The target was the sulfurtransferase TusD, or possibly one domain of it: MKYIYTVMVTSSIYSSQNSISSFIFSRTVLNLGHSIYSVFFYGDGIFNGVTTSNMKNVHYINIEEEWKKIHDLHNVKLYLCINSLIQRGVVTKNADLGKEKNKKNISKAFSIVGFSRFLKSVKKSNRFMQF

The starting binder was a nanobody: EVQLLESGGGLVQPGGSLRLSCAASGRTSSIIAMGWFRQAPGKGREFVATILVIGNVPYYGDSVKGRFTISRDNSKNTAYLQMNSLRAEDTAVYYCAAYVGSVSLRGSEADVAYWGQGTQVTVSS

Modelled complex:
């Protein structure tokens, strides 16, 4: 049976193996022929979508680039929770007014969204996975 | 680990209402969803409703859609099932379920991490 997933990621790669597990899970189910409507990055999970300066270390996985590859190859929606970004100081409360400056550290593969997009994703899915 | 305590079951006339409660205690931060299944005599367990902890997003089985409402109080780690317009076929033992890690949104027993002991609901004239 083919499943349509919504995947929620609540942890960063800097604090938990769960973030890496979420990426491996997502790649695996897509390779098995299932679909992911969206990956919703919530809480600390938003740091999976924030550009970092760790590209100097050749042994590091750039998780943001790996998610971008999944987005580009499989048309998976990558959502960053706006409230989580505000609470962690990545964007300001008036993010819409200063979009270009606030999105400087966020790849175009990721969309900054409100919770209504999560609700839509879950409505379009038949399985939910939280990391 | 996690303990689930159901309450609110009982005897009610057709067309009546009941509200079930399920209080979660212990290591509740791991719970990603709560829900209800029911088992009528001689039948397997039937999915009733699920609610996701994040966003309080509800899902319903086809037989209860429109009549039952699942809700959750995060501060009490408690899920509620408001059952309206009750029918004789709603008679069953109702089991609270808690999910860790994953959940099938249409309900699957295989995903349930913790079960309550059950509460009897009887709809009779």
């Amino acid at each position: 049976m083919k499943y349509i997933y919504t995947v929620m990621v609540t942890s960063s790669i800097y604090s938990s193996q769960n973030s890496i597990s979420s990426f491996i899970f997502s790649r695996t189910v897509l390779n098995l022929g299932h679909s992911i409507y969206s990956v919703f990055f919530y809480g600390d999970g938003i740091f999976n979508g924030v550009t970092t300066s760790n590209m100097k270390n050749v042994h590091y996985i750039n998780i943001e680039e790996e998610w971008k590859k999944i987005h580009d190859l499989h048309n998976v929606k990558l959502y960053l929770c706006i409230n989580s970004l505000i609470q962690r100081g990545v964007v300001t409360k008036n993010a819409d007014l200063g979009k270009e400056k606030n999105k400087k550290n966020i790849s175009k593969a990721f969309s900054i969204v409100g919770f209504s997009r999560f609700l839509k994703s879950v409505k379009k899915s038949n399985r939910f996975m939280q990391f | 680990e996690v303990q689930l305590l159901e309450s609110g079951g009982g005897l009610v006339q057709p067309g009546g209402s009941l509200r079930l409660s399920c209080a979660a205690s212990g290591r509740t931060s791991s719970i990603i969803a709560m829900g209800w299944f029911r088992q009528a005599p001689g039948k397997g367990r039937e999915f009733v409703a699920t609610i996701l902890v994040i966003g309080n997003v509800p899902y319903y089985g086809d037989s209860v859609k429109g009549r039952f409402t699942i809700s959750r109080d995060n501060s009490k780690n408690t899920a509620y099932l408001q059952m309206n317009s009750l029918r004789a076929e709603d008679t069953a033992v109702y089991y609270c379920a808690a999910y860790v890690g994953s959940v099938s949104l249409r309900g699957s027993e295989a995903d349930v991490a913790y079960w309550g002991q059950g509460t009897q609901v009887t709809v009779s004239s």

Residues are numbered sequentially along each chain, not by an antibody scheme. The site on TusD combined a helical face (Phe115, Phe118, Leu119, Val122), a loop (Ser125, Asn126) and a strand from Arg127 to Gln130, with Met8 and Tyr42 nearby. The nanobody's CDR2 lay mainly against the helix, while CDR1 and CDR3 met the strand. Nothing was measured in a laboratory: every structure and every effect was computed.

## Mutant 1: Val57→Lys

Val57 in CDR2 rested against target Leu119. The Val57→Lys variant was predicted to bind worse than the starting design and was dropped. The lysine could not be placed reliably, so no contacts explain the loss, although a charge may be unwelcome beside this nonpolar helix.

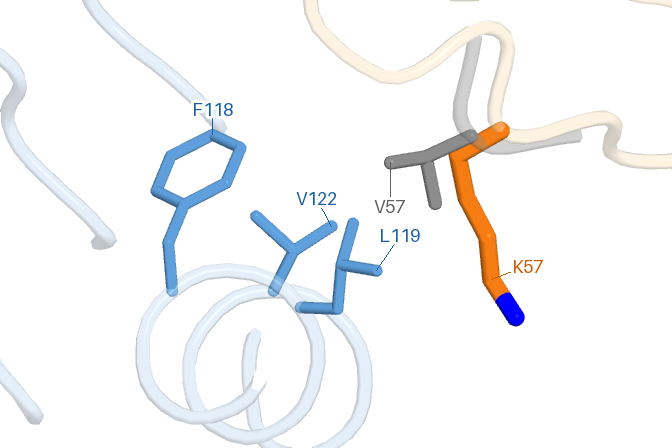
Val57→Lys, with the old side chain gray, the new one orange, and target Phe118, Leu119 and Val122 blue. In every panel, a dashed line is a polar contact in that particular model; the text follows the consensus of the predictions, so the two can differ.

## Mutant 2: Ser102→Thr

Ser102 in CDR3 only grazed target Arg127, Phe128 and Met129. The model suggested that Ser102→Thr left affinity where it was, so serine stayed. Threonine hydrogen-bonded to the backbone of target Phe128 and touched Met129, but one added methyl group apparently buried too little surface to matter.

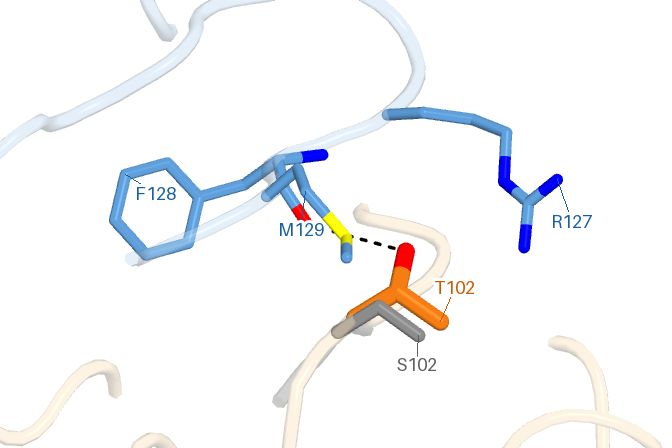
Ser102→Thr beside target Arg127, Phe128 and Met129.

## Mutant 3: Leu52→Ala

Leu52 in CDR2 lay against target Phe118 and Phe128. For Leu52→Ala, predicted binding was far lower, and leucine was retained. No dependable pose emerged. Shortening the side chain probably removed nonpolar bulk that bridged the target's helix and strand.

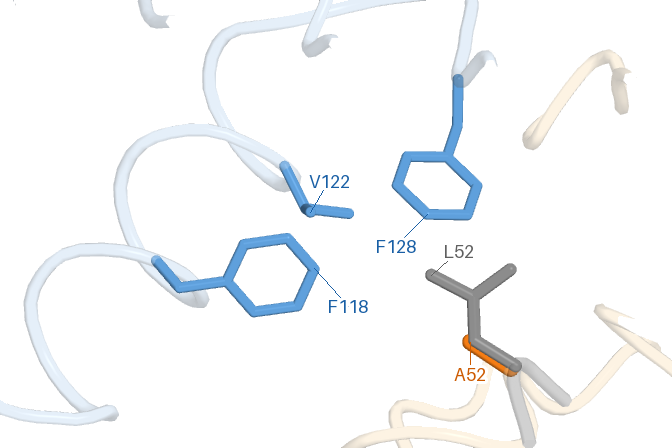
Leu52→Ala with target Phe118, Val122 and Phe128.

## Mutant 4: Ile32→Thr

Ile32 in CDR1 contacted target Phe128 and Gln130. The computed affinity of Ile32→Thr improved on the starting design, making this the best design so far. Threonine touched the same residues, so the contacts do not explain the gain. A smaller, partly polar side chain may sit more comfortably beside the glutamine amide.

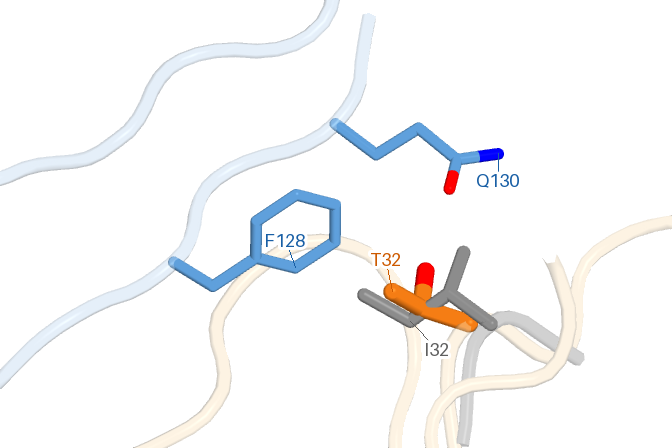
Ile32→Thr beside target Phe128 and Gln130.

## Mutant 5: Thr32→Tyr

The newly installed Thr32 sat against target Phe128 and Gln130. Modelled binding strength for Thr32→Tyr seemed far lower than for the best design so far, and threonine remained.

Tyrosine kept only the contact with target Gln130. Binder Gly101 also lost its backbone hydrogen bond to that residue, and binder Val103 its packing against target Phe128. The large ring probably crowded CDR3 away from the strand.

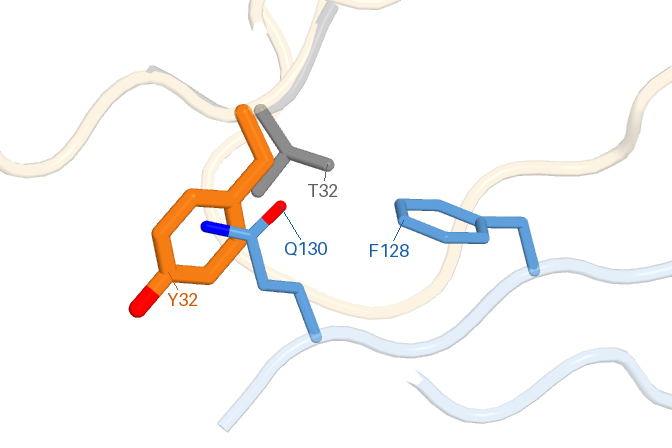
Thr32→Tyr with target Phe128 and Gln130.

## Mutant 6: Ser104→Phe

In the best design so far, Ser104 in CDR3 lightly brushed target Asn126 and Arg127. The Ser104→Phe variant was predicted to bind no differently and was not kept. The ring lay against both residues, while binder Val57 lost contact with target Leu119. The gain and the loss may have cancelled.

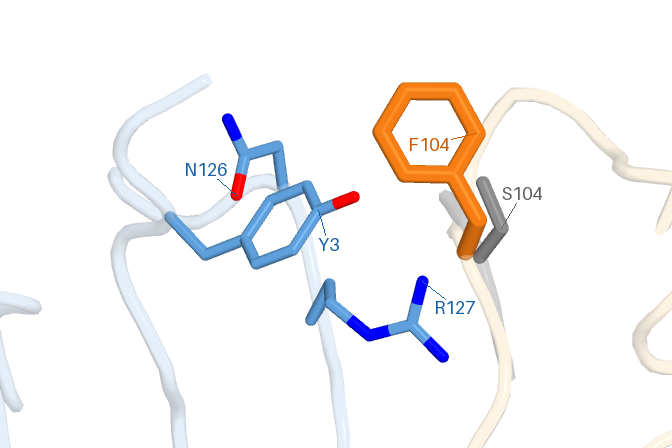
Ser104→Phe near target Tyr3, Asn126 and Arg127.

## Mutant 7: Gly55→Ile

Gly55 in CDR2 made only glancing contact with target Phe115. The model suggested that Gly55→Ile left affinity lower than before, so glycine stayed.

Isoleucine reached target Phe115 and Phe118, but binder Ile54 lost its own contact with target Phe115, and binder Gly101 its backbone bond to target Gln130. The added bulk seems to have displaced more useful interactions than it supplied.

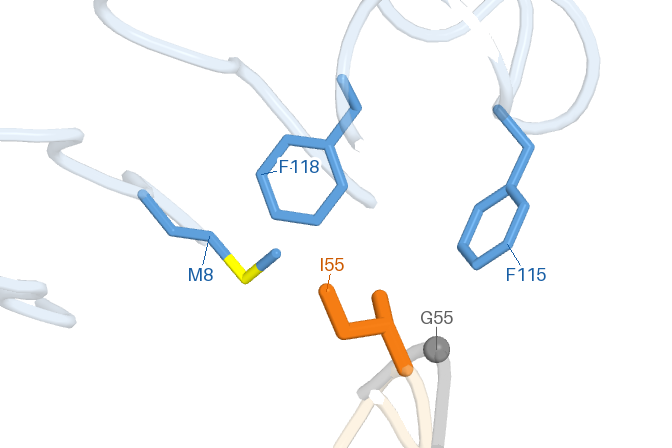
Gly55→Ile with target Met8, Phe115 and Phe118.

## Mutant 8: Ser102→Leu

With Thr32 in place, binder Ser102 hydrogen-bonded to target Arg127. For Ser102→Leu, predicted binding was higher, and Ile32→Thr + Ser102→Leu became the best design so far.

Leucine packed against target Arg127 and Met129. Elsewhere, binder Tyr59 gained a hydrogen bond to the backbone of target Val122, and binder Val57 left target Leu119. Methionine and the aliphatic stem of arginine both offer nonpolar surface, which leucine probably covered better than serine or threonine could.

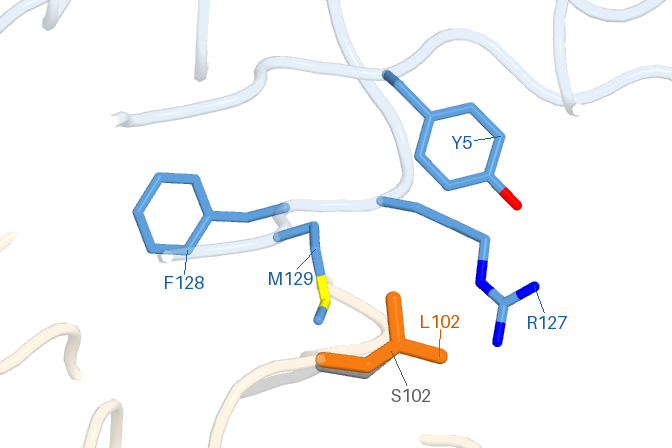
Ser102→Leu among target Tyr5, Arg127, Phe128 and Met129.

## Mutant 9: Ile54→Pro

Ile54 in CDR2 touched target Met8 and Phe115. The computed affinity of Ile54→Pro showed no real departure from the best design so far, and isoleucine was retained.

Proline kept target Met8 and exchanged Phe115 for Phe118 and Phe128. Binder Ser104 gained a hydrogen bond to target Arg127, while binder Tyr59 lost its bond to target Val122. This nonpolar patch apparently accepted either packing arrangement.

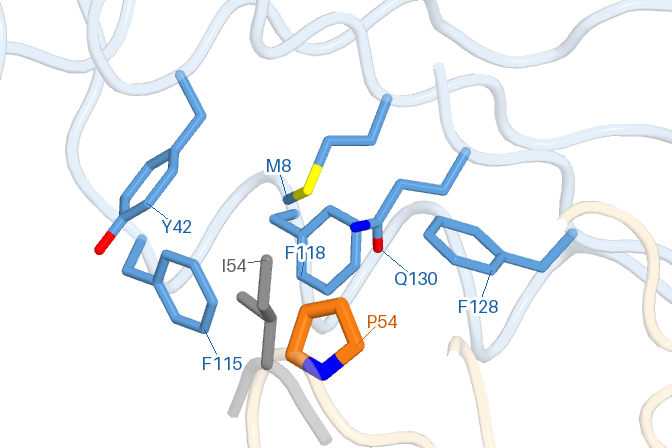
Ile54→Pro with target Met8, Tyr42, Phe115, Phe118, Phe128 and Gln130.

## Mutant 10: Leu102→Gly

Binder Leu102 covered target Arg127 and Met129. Modelled binding strength for Leu102→Gly seemed lower than for the best design so far, so leucine stayed.

Glycine scarcely reached the strand. Binder Thr32 lost contact with target Phe128, and binder Tyr59 and Gly101 lost their hydrogen bonds to the target backbone. Removing the side chain probably both sacrificed packing and loosened CDR3.

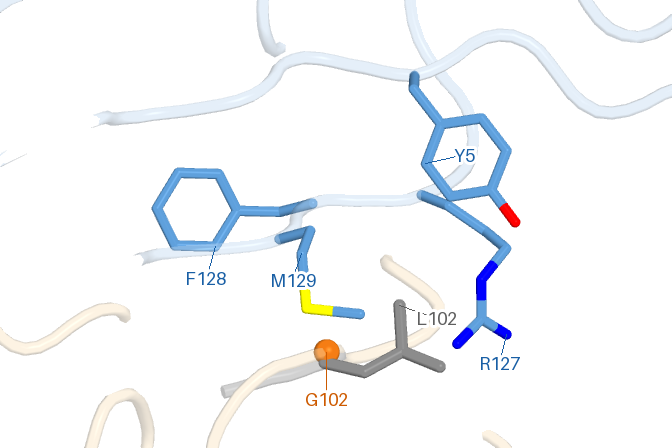
Leu102→Gly among target Tyr5, Arg127, Phe128 and Met129.

## Mutant 11: Leu52→Ile

Binder Leu52 now rested on target Val122 and Phe128. The Leu52→Ile variant was expected to bind about equally well and was not adopted. Isoleucine made the same contacts, and binder Val57 regained target Leu119. Taken with the alanine result, this suggested that nonpolar volume mattered more here than branching.

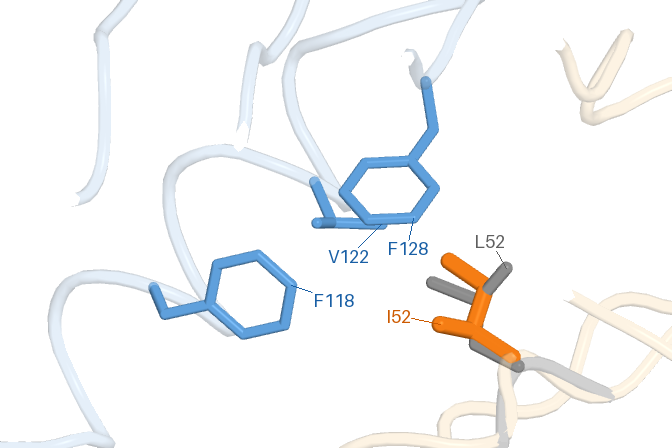
Leu52→Ile with target Phe118, Val122 and Phe128.

## Mutant 12: Val103→Glu

Val103 in CDR3 packed against target Phe128, and their backbones shared a hydrogen bond. The model suggested that Val103→Glu left affinity far lower than before, and valine was kept.

The pose was too uncertain to assign contacts. Valine favors an extended backbone and suits an aromatic neighbor, whereas glutamate would probably pay heavily to shed water beside the ring.

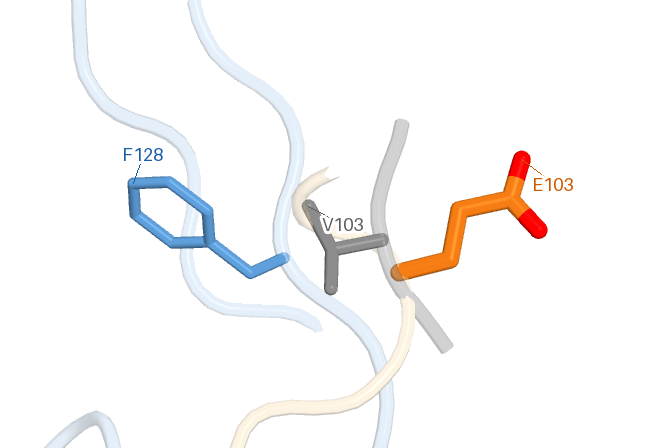
Val103→Glu beside target Phe128.

## Mutant 13: Leu105→Tyr

Leu105 in CDR3 nestled against target Ser125 through Phe128, with a backbone hydrogen bond to Asn126. For Leu105→Tyr, predicted binding was lower, so leucine remained.

Tyrosine preserved the backbone bond but packed only against target Asn126, and the salt bridge from binder Asp111 to target Arg127 disappeared. The long, flat ring probably fitted poorly where the loop joins the strand.

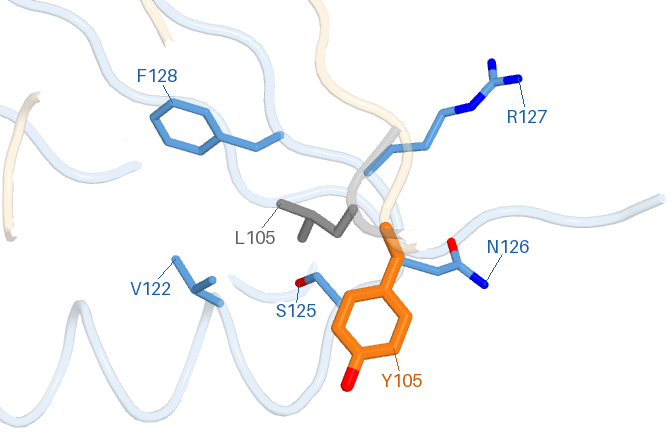
Leu105→Tyr with target Val122 and Ser125 through Phe128.

## Mutant 14: Ser104→Thr

Binder Ser104 made only faint contact with target Asn126 and Arg127. The computed affinity of Ser104→Thr improved on the best design so far, and the substitution was carried forward with Thr32 and Leu102.

Threonine hydrogen-bonded to target Arg127, although binder Tyr59 lost its bond to target Val122. Serine had bonded to this arginine in some earlier models, so the β-branched threonine may have held a similar hydroxyl more steadily.

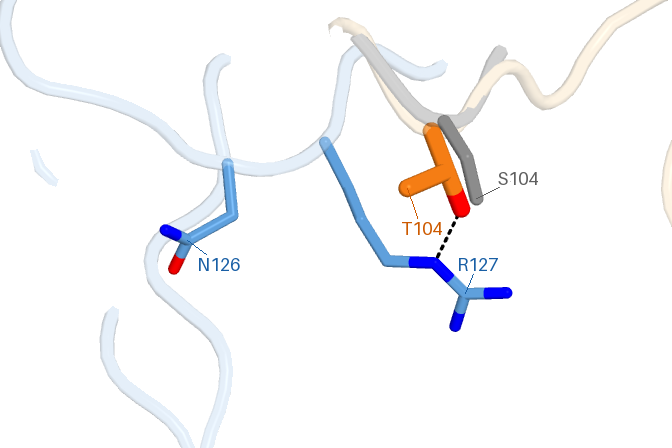
Ser104→Thr beside target Asn126 and Arg127.

## Mutant 15: Ser108→Asn

Ser108 in CDR3 had no consistent contact with TusD. Modelled binding strength for Ser108→Asn seemed level with the best design so far, and serine stayed. Asparagine merely skimmed target Arg127, presumably from too far out to contribute.

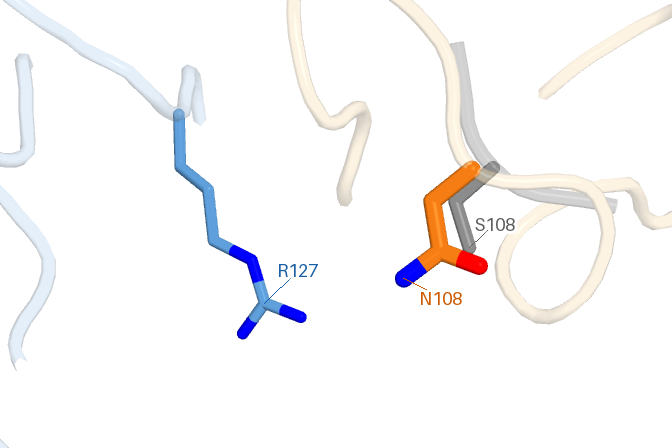
Ser108→Asn near target Arg127.

## Mutant 16: Leu52→Ile

With Thr104 present, binder Leu52 still lay against target Val122 and Phe128. The Leu52→Ile variant was again predicted to bind no differently, and leucine was retained. Isoleucine kept both contacts, while binder Thr32 touched target Gln130 and binder Tyr59 regained its bond to the backbone of target Val122. The two isomers appeared interchangeable here.

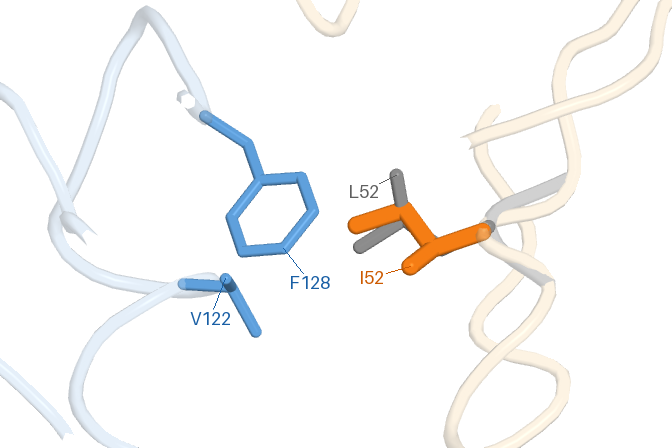
Leu52→Ile beside target Val122 and Phe128.

## The final design

The best design overall was Ile32→Thr + Ser102→Leu + Ser104→Thr: EVQLLESGGGLVQPGGSLRLSCAASGRTSSITAMGWFRQAPGKGREFVATILVIGNVPYYGDSVKGRFTISRDNSKNTAYLQMNSLRAEDTAVYYCAAYVGLVTLRGSEADVAYWGQGTQVTVSS

It was predicted to bind far better than the starting nanobody, although confidence in its modelled interface was only moderate.

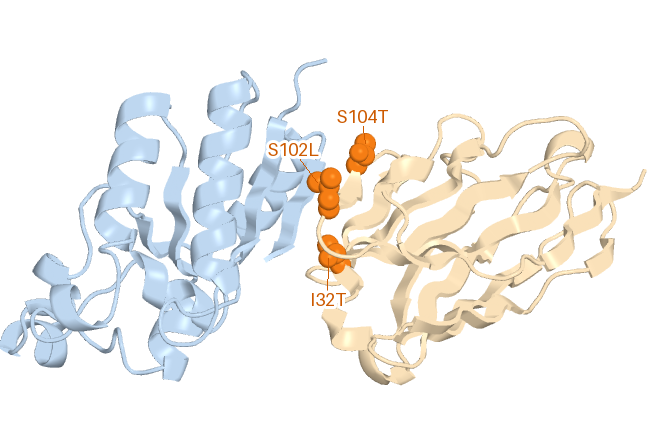
The final complex, with TusD pale blue, the nanobody pale orange and the substituted side chains as orange spheres.

## What TusD wants from a binder

The predictions favored a CDR3 laid along the target's strand and loop, with backbone hydrogen bonds from binder Gly101, Val103 and Leu105 to target Gln130, Phe128 and Asn126, respectively. Among the side chains tried, they preferred leucine at 102 to cover target Arg127 and Met129, nonpolar valine at 103, threonine at 104 to hydrogen-bond with target Arg127, and leucine at 105 against the loop.

Around target Phe128 and the helix, they favored a small threonine at binder position 32, leucine or isoleucine at 52, and isoleucine or proline at 54. They argued most strongly against tyrosine at 32, alanine at 52 and glutamate at 103, and also against lysine at 57, isoleucine at 55, glycine at 102 and tyrosine at 105. New contacts alone were a poor guide to predicted affinity: the favored substitutions fitted the site while leaving the backbone pairing intact.